# Editing a nanobody against an anaerobic ribonucleotide reductase activator

The target is the anaerobic ribonucleoside-triphosphate reductase-activating protein from Eubacteriales, possibly just one domain of it. The site is a largely hydrophobic helical surface bordered by loops and acidic residues.

Target sequence: MNWAEIKTNDIANGEGVRTSLFVSGCRHHCKNCFNSITWDFGYGNLFTEETMEEIFDSVDHDWINGITLLGGEPFEPENQKVLVPFLVMFREKFPNKNVWCYTGFTFEEILGTTEPKSRAATDISKEMLSLIDVLVDGPFIEDLHSITLKFRGSSNQRIIDIKKTAEQKKIVLYLE

Starting nanobody (VHH, 112 residues): EVQLVESGGGLVQAGGSLRLSCVASGITLGKRWMAWYRQPPGNERDWVATILRDYTFYADSVKGRFTVSRDNAKNTLYLQMNSLEPEDTATYYCWDNRTDIWGQGTLVTVSS

Predicted starting complex, target first:
């Protein structure tokens, strides 16, 4: 997996102050995508253990609430296999910090309950979901865009509380 | 020069076991982030298992049957494969995260 950018002290991509990891690789190719340069899986730098430690150092402050995964598509099959080990290490080191993830897939696609079965539903996709606190799901749709939306680009997207959704076995929104 | 060399592949009956080896040169395995992948005939390369420090991760299709481990004295990564099924037939590759280097692969064929 490659990554395009790491933004420290980010207040734009999730609640609170965060380190945001912009991954590379996306097959959605949404019209007027904010991050179209990240569509290329080869763009940017290789995500290594050194990259992981850099992110850990960046969040090791009391004012940092957690990390955000976004950029290209974190749930592309190639990216999941790297992000899951990283998230396990993150959870181990920082049990009191949270994880936000932006995805162009829907929650149902990631779970593998749609027809046809989505490429996002992989052997590790449910483990990846279990490591995320807040999932902003769904594609960006320009006709549904509003500057008044908080933490999402278009009104079709949902801000899902993953833990409560799993506990209640129905979609529970973190924010409206 | 960094090299990864897989071995231990072969023909095995369904329900059998194999242990694959990946011998590293030019690096020390230590606690490095490494993985096994496999490429079934005519298909793309699929992830199998990862080791990072003392943590291991497995694809659902191999959980409970496969075990990744390493022996730092031999500078070798292992994949122990038990209860093999015909769908496990593939060329198996080891991979090192830090260098992005792949081995040449070892073929595993599981017959019914």
């Amino acid at each position: 997996m490659n990554w395009a950018e790491i933004k420290t002290n980010d207040i734009a991509n999730g609640e609170g102050v965060r380190t945001s990891l912009f991954v590379s690789g996306c097959r959605h190719h949404c019209k007027n995508c904010f991050n179209s340069i990240t569509w290329d899986f080869g763009y940017g730098n290789l995500f290594t253990e050194e990259t992981m430690e850099e992110i850990f150092d960046s969040v090791d402050h009391d004012w940092i609430n957690g990390i955000t995964l976004l950029g290209g598509e974190p749930f592309e099959p190639e990216n999941q296999k790297v992000l899951v080990p990283f998230l396990v290490m993150f959870r181990e080191k920082f049990p009191n910090k949270n994880v936000w993830c932006y995805t162009g897939f829907t929650f149902e696609e990631i779970l593998g309950t749609t027809e046809p079965k989505s490429r996002a539903a992989t052997d590790i996709s449910k483990e990846m979901l279990s490591l995320i606190d807040v999932l902003v799901d769904g594609p960006f749709i320009e006709d549904l865009h509003s500057i008044t939306l908080k933490f999402r680009g278009s009104s079709n997207q949902r801000i899902i509380d993953i833990k409560k959704t799993a506990e209640q076995k129905k979609i529970v929104l973190y924010l409206e | 020069e960094v090299q990864l060399v897989e071995s231990g592949g072969g023909l095995v009956q369904a329900g059998g076991s194999l242990r694959l080896s990946c011998v590293a040169s030019g690096i020390t395995l230590g606690k490095r982030w490494m993985a096994w992948y496999r490429q079934p005939p005519g298909n793309e390369r699929d992830w199998v298992a990862t080791i990072l420090r003392d943590y291991t991760f497995y694809a659902d299709s191999v959980k409970g049957r496969f075990t990744v481990s390493r022996d730092n004295a031999k500078n070798t990564l292992y994949l122990q494969m038990n209860s093999l099924e015909p769908e496990d037939t593939a060329t198996y590759y080891c991979w090192d995260n830090r260098t992005d280097i792949w081995g040449q692969g070892t073929l595993v064929t599981v017959s019914s």

Numbering is sequential along each chain and follows no antibody scheme. All structures and changes in binding here are computed, and none is confirmed by measurement.

Initially, the nanobody's W33 (CDR1) and L52, Y55 and F57 (CDR2) cover the target patch formed by V82, V84, P85, V88 and M89. The binder's R53 pairs with the target's E49 and E53, while CDR3 meets the target loop from L46 to T48. Each candidate is built on and compared with the reference, meaning the best design so far. Edits always refer to the nanobody.

## F57W + R98S

F57 in CDR2 rests on the target's V84, P85 and V88, while R98 in CDR3 only grazes target L46 and T48. The model predicts improved binding, and this candidate becomes the reference.

W57 keeps the hydrophobic contacts, reaches target I124 and hydrogen-bonds to target E127. S98 lightly brushes the target, and the binder's R53 loses its salt bridge to target E49. Tryptophan's larger ring and NH donor plausibly suit a greasy patch with an acidic edge, though the two edits share the credit.

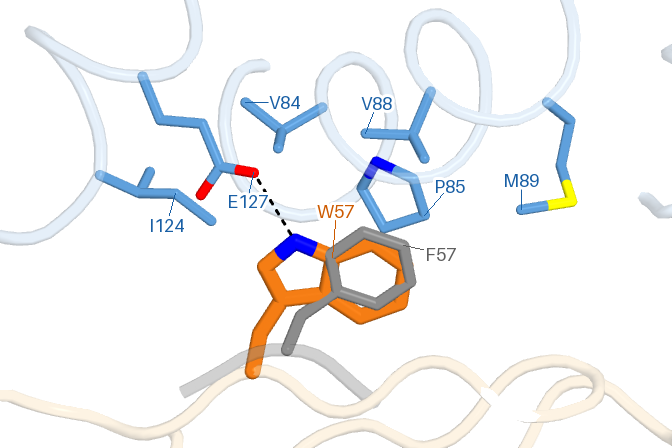
F57W, with the old side chain gray, the new one orange, and target residues including V84, P85, V88 and E127 blue. Each close-up shows one of several predicted models, with close polar atoms joined by dashes; some don't hold up in repeat predictions, and the text doesn't count them.

## W33M

W33 lies against the target's F47, E49, V82 and P85, with a backbone hydrogen bond to E49. The methionine form is predicted to perform far worse than the reference.

No reliable binding pose emerges, so there are no new contacts to read. A flexible chain may be unable to replace the broad ring in this background.

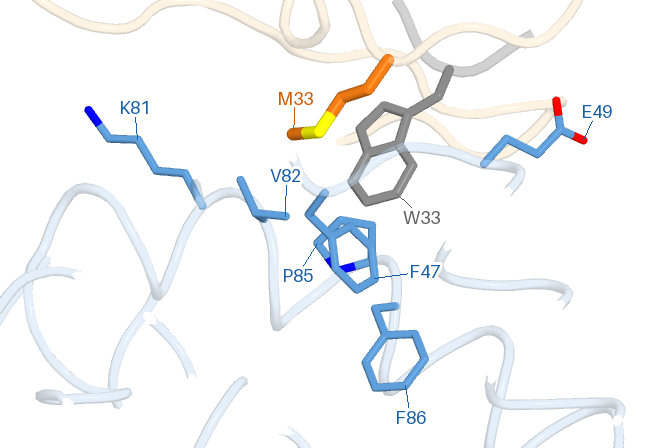
W33M beside target F47, E49, V82 and P85.

## Y55Q + W57Y

Y55 covers the target's V88, M89 and E92 and hydrogen-bonds to E92. W57 spans the neighboring patch out to target E127. The pair makes predicted binding much weaker.

The model cannot place this candidate with confidence. Removing one aromatic ring and shrinking the other may strip too much cover from the target, but neither edit is isolated.

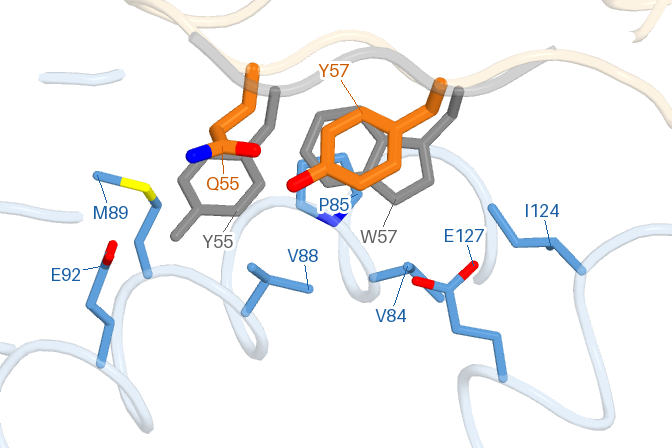
Y55Q and W57Y near target V88, M89, E92 and E127.

## R53G

R53 in CDR2 forms a salt bridge with target E53 and leans on target M89. The model predicts severely impaired binding.

The complex has no dependable pose. Glycine removes the whole side chain and may also loosen the loop, so this says little about the charge itself.

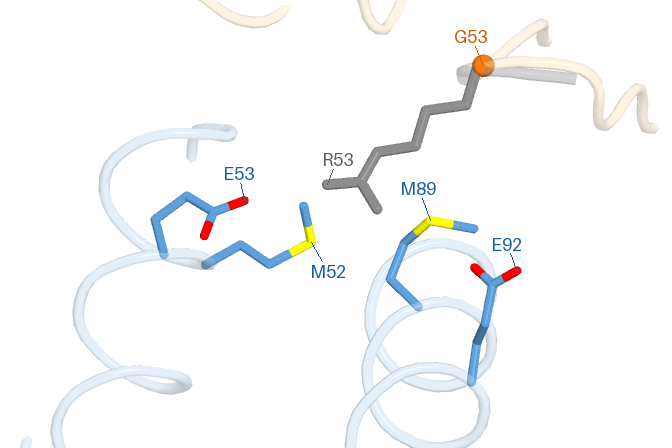
R53G laid onto the earlier design's pose, near target E53 and M89.

## G30S + W33M + Y55H

G30 in CDR1 has no lasting target contact. W33 touches target F47, E49, V82 and P85, and Y55 touches target V88, M89 and E92. This form is predicted to outperform the reference and replaces it.

S30 stays off the target. M33 retains V82, P85 and the backbone bond to E49, while H55 preserves tyrosine's contacts, including the E92 hydrogen bond. In CDR3, a hydrogen bond to the target's E49 backbone passes from N97 to S98.

W33M alone fares very badly in the model, so its effect evidently depends on G30S, Y55H or both. The contacts do not explain why.

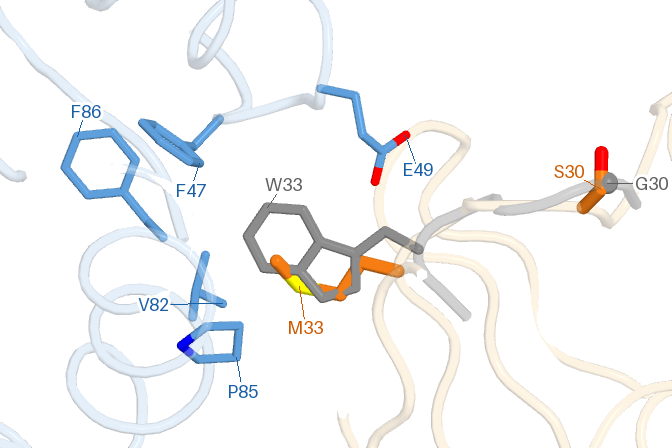
W33M and G30S, with target F47, E49, V82 and P85.

## T50W + R53S + D100P

T50 in CDR2 skims target P85, R53 engages target E53 and M89, and D100 in CDR3 skims target L46. Together, these edits make computed binding much weaker.

No trustworthy pose is found. Crowding by tryptophan, loss of the long arginine and a backbone constraint from proline are all possible causes.

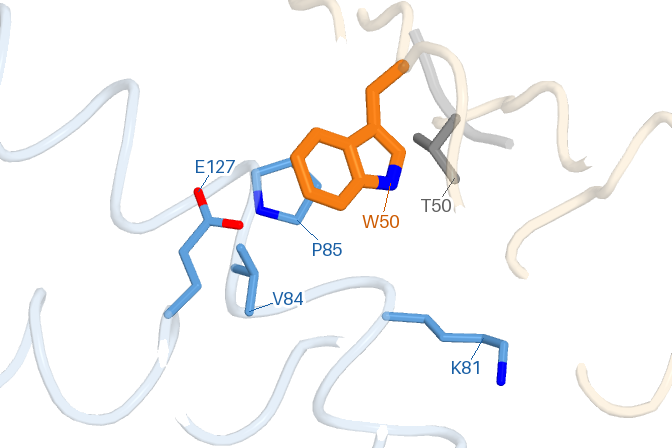
T50W near target K81, V84, P85 and E127.

## M33W + W57F + S98G

M33 contacts target V82 and P85, W57 bonds to target E127, and S98 touches target T48 and bonds to both the backbone and side chain of target E49. The model predicts impaired binding.

W33 regains target F47 and T48, but F57 cannot bond to E127 and G98 keeps only glancing contacts. The lost hydrogen bonds may outweigh the added packing, even though the binder's R53 and N97 pick up interactions with E49.

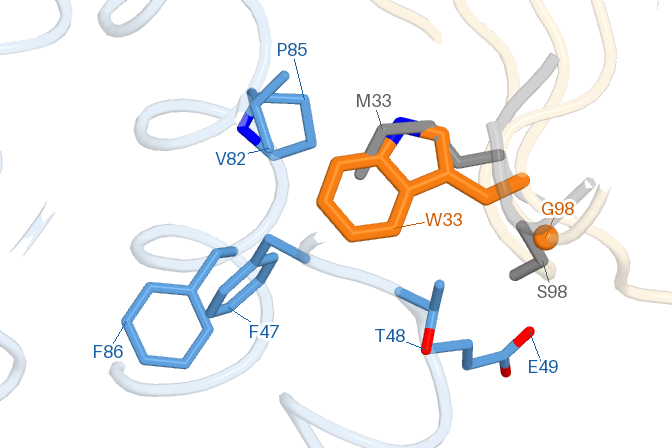
M33W and S98G beside target F47, T48, E49, V82 and P85.

## T99E

T99 in CDR3 makes only passing contact with target L46. The glutamate form is predicted to perform about on a par with the reference, which stays.

E99 is just as peripheral, which probably explains why the added charge matters so little.

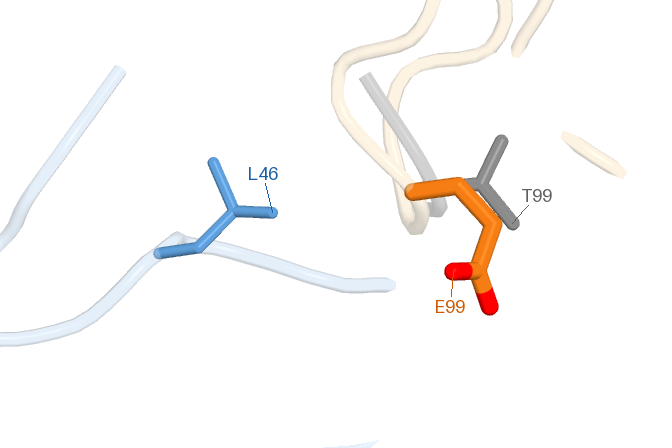
T99E near target L46.

## R32N

R32 in CDR1 only brushes target E49. The edit makes little difference to predicted binding and is not kept.

N32 brushes the same residue, and the binder's S98 loses its bond to the E49 backbone. Despite the nearby acid, this arginine's charge appears to contribute little.

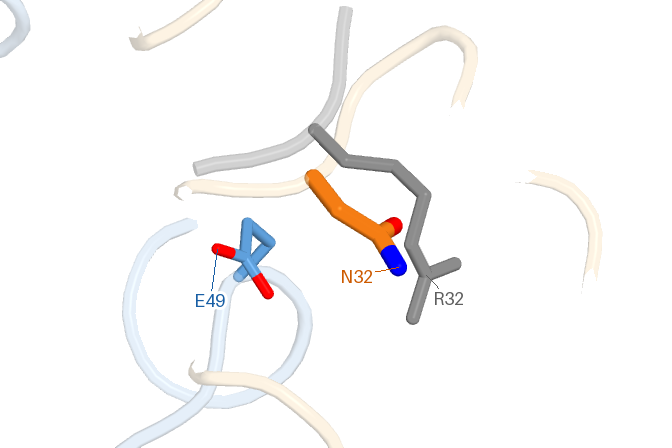
R32N near target E49.

## L52W

L52 in CDR2 nestles against target P85 and M89. Model output points to impaired binding.

W52 adds contacts with target E49, M52 and F86 and hydrogen-bonds to E49. However, the binder's M33 loses target P85 and its backbone bond to E49, and S98 loses its bond to the E49 backbone. The large ring seems to gain its contacts at its neighbors' expense.

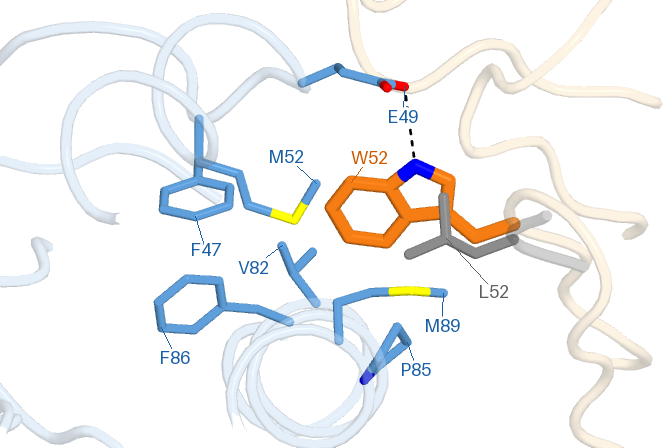
L52W among target E49, M52, P85, F86 and M89.

## M33T

M33 reaches target V82 and P85, and its backbone bonds to target E49. The threonine form is predicted to perform far worse than the reference.

The model settles on no convincing pose. Short, branched and polar, threonine probably cannot reach the hydrophobic surface that methionine and tryptophan both touch.

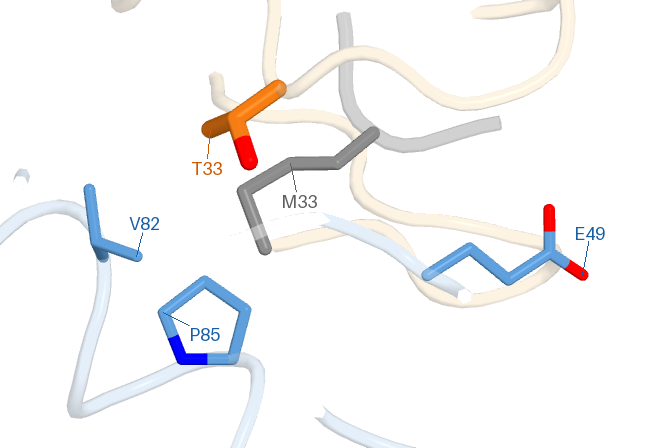
M33T with target E49, V82 and P85.

## H55M

H55 lies across target V88, M89 and E92 and hydrogen-bonds to E92. The edit makes predicted binding weaker.

M55 keeps only V88. Histidine and tyrosine both offer a flat ring with a hydrogen-bond donor, which likely suits this boundary between hydrophobic and acidic surface better than methionine does.

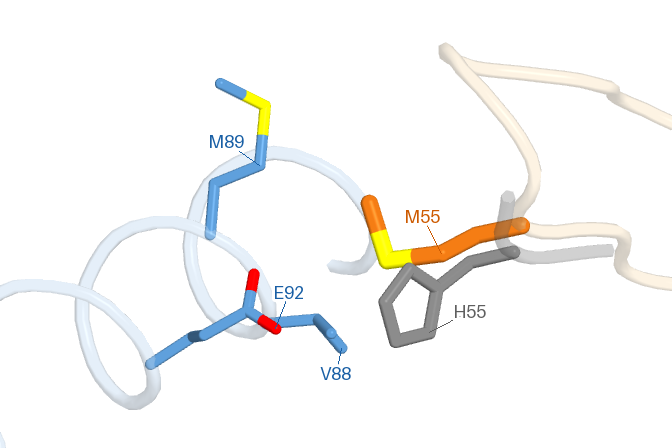
H55M beside target V88, M89 and E92.

## R53Y

R53 pairs with target E53 and rests against target M89. The model predicts essentially unaltered binding, so arginine stays.

Y53 gives up the salt bridge but keeps M89, and the binder's N97 gains a hydrogen bond to target E49. Set beside the glycine result, this suggests that a substantial side chain matters more here than positive charge.

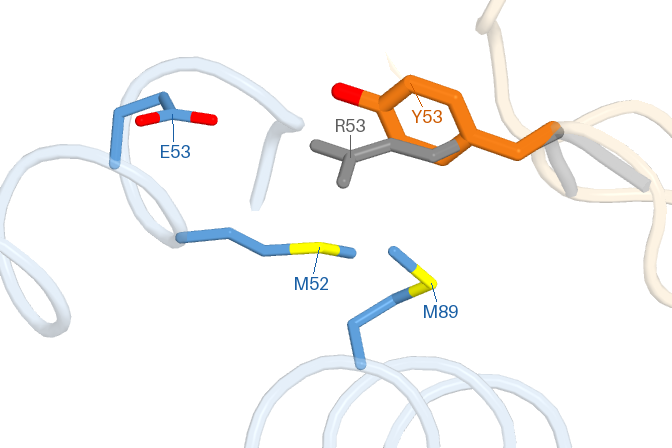
R53Y near target M52, E53 and M89.

## M33W + W57F

M33 sits on target V82 and P85, while W57 covers target V84, P85 and V88 and bonds to E127. This form is predicted to perform worse than the reference.

W33 again touches more of the target, while F57 again loses the E127 bond. The earlier setback with these edits therefore does not require S98G. Losing that bond is a plausible cause, but the two positions remain unseparated.

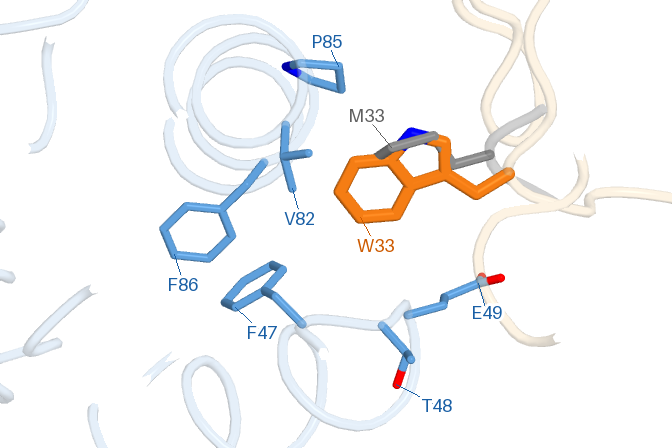
M33W with target F47, T48, E49, V82 and P85.

## S98D

S98 touches target T48 and hydrogen-bonds to the backbone and side chain of target E49. The edit makes predicted binding stronger, and this candidate becomes the reference.

D98 keeps T48 and the backbone bond, although its charge sits close to E49's. The binder's R53 regains its E49 salt bridge, while M33 loses its backbone bond. Aspartate may be a better acceptor for the backbone NH, with R53 offsetting the repulsion, but the contacts alone do not settle this.

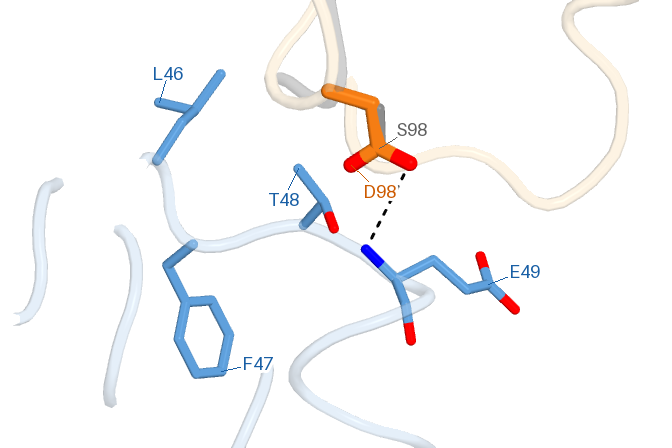
S98D beside target L46, F47, T48 and E49.

## What this target wants from a binder

The best design overall carries G30S + W33M + Y55H + F57W + R98D. Its modelled interface is confident, and it is predicted to bind far better than the start.

Final sequence: EVQLVESGGGLVQAGGSLRLSCVASGITLSKRMMAWYRQPPGNERDWVATILRDHTWYADSVKGRFTVSRDNAKNTLYLQMNSLEPEDTATYYCWDNDTDIWGQGTLVTVSS

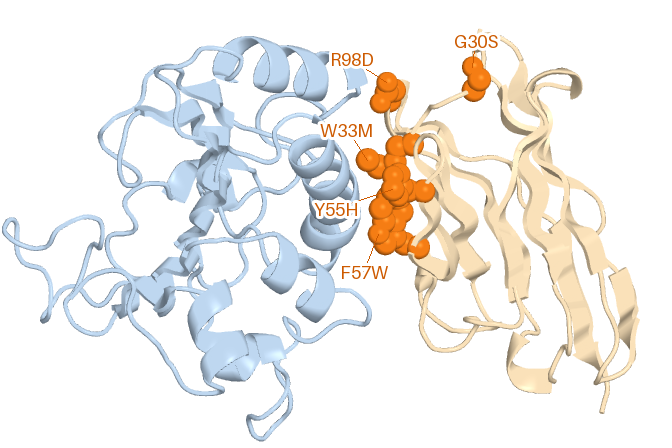
The final complex, with the target pale blue, the binder pale orange and side chains that differ from the start as orange spheres.

The predictions favor hydrophobic cover over the target's helical patch, with hydrogen-bond donors at its acidic rim. On the binder, that means tryptophan at 57 reaching target E127, a polar ring such as histidine at 55 facing target E92, and leucine at 52. Position 33 needs a long hydrophobic side chain, with methionine favored only in the design that also carries S30 and H55. Position 53 needs enough bulk to reach target M89, which arginine or tyrosine supplies.

In CDR3, the model prefers aspartate at 98, bonded to the target's E49 backbone. The binder's framework W47 and D60 also contact the target but remain untested, while positions 32 and 99 tolerate the edits tried.

The predictions argue against threonine at 33, glycine at 53, tryptophan at 52 and methionine at 55. They also warn against judging an edit by its added contacts, or assuming that it behaves the same way in every background.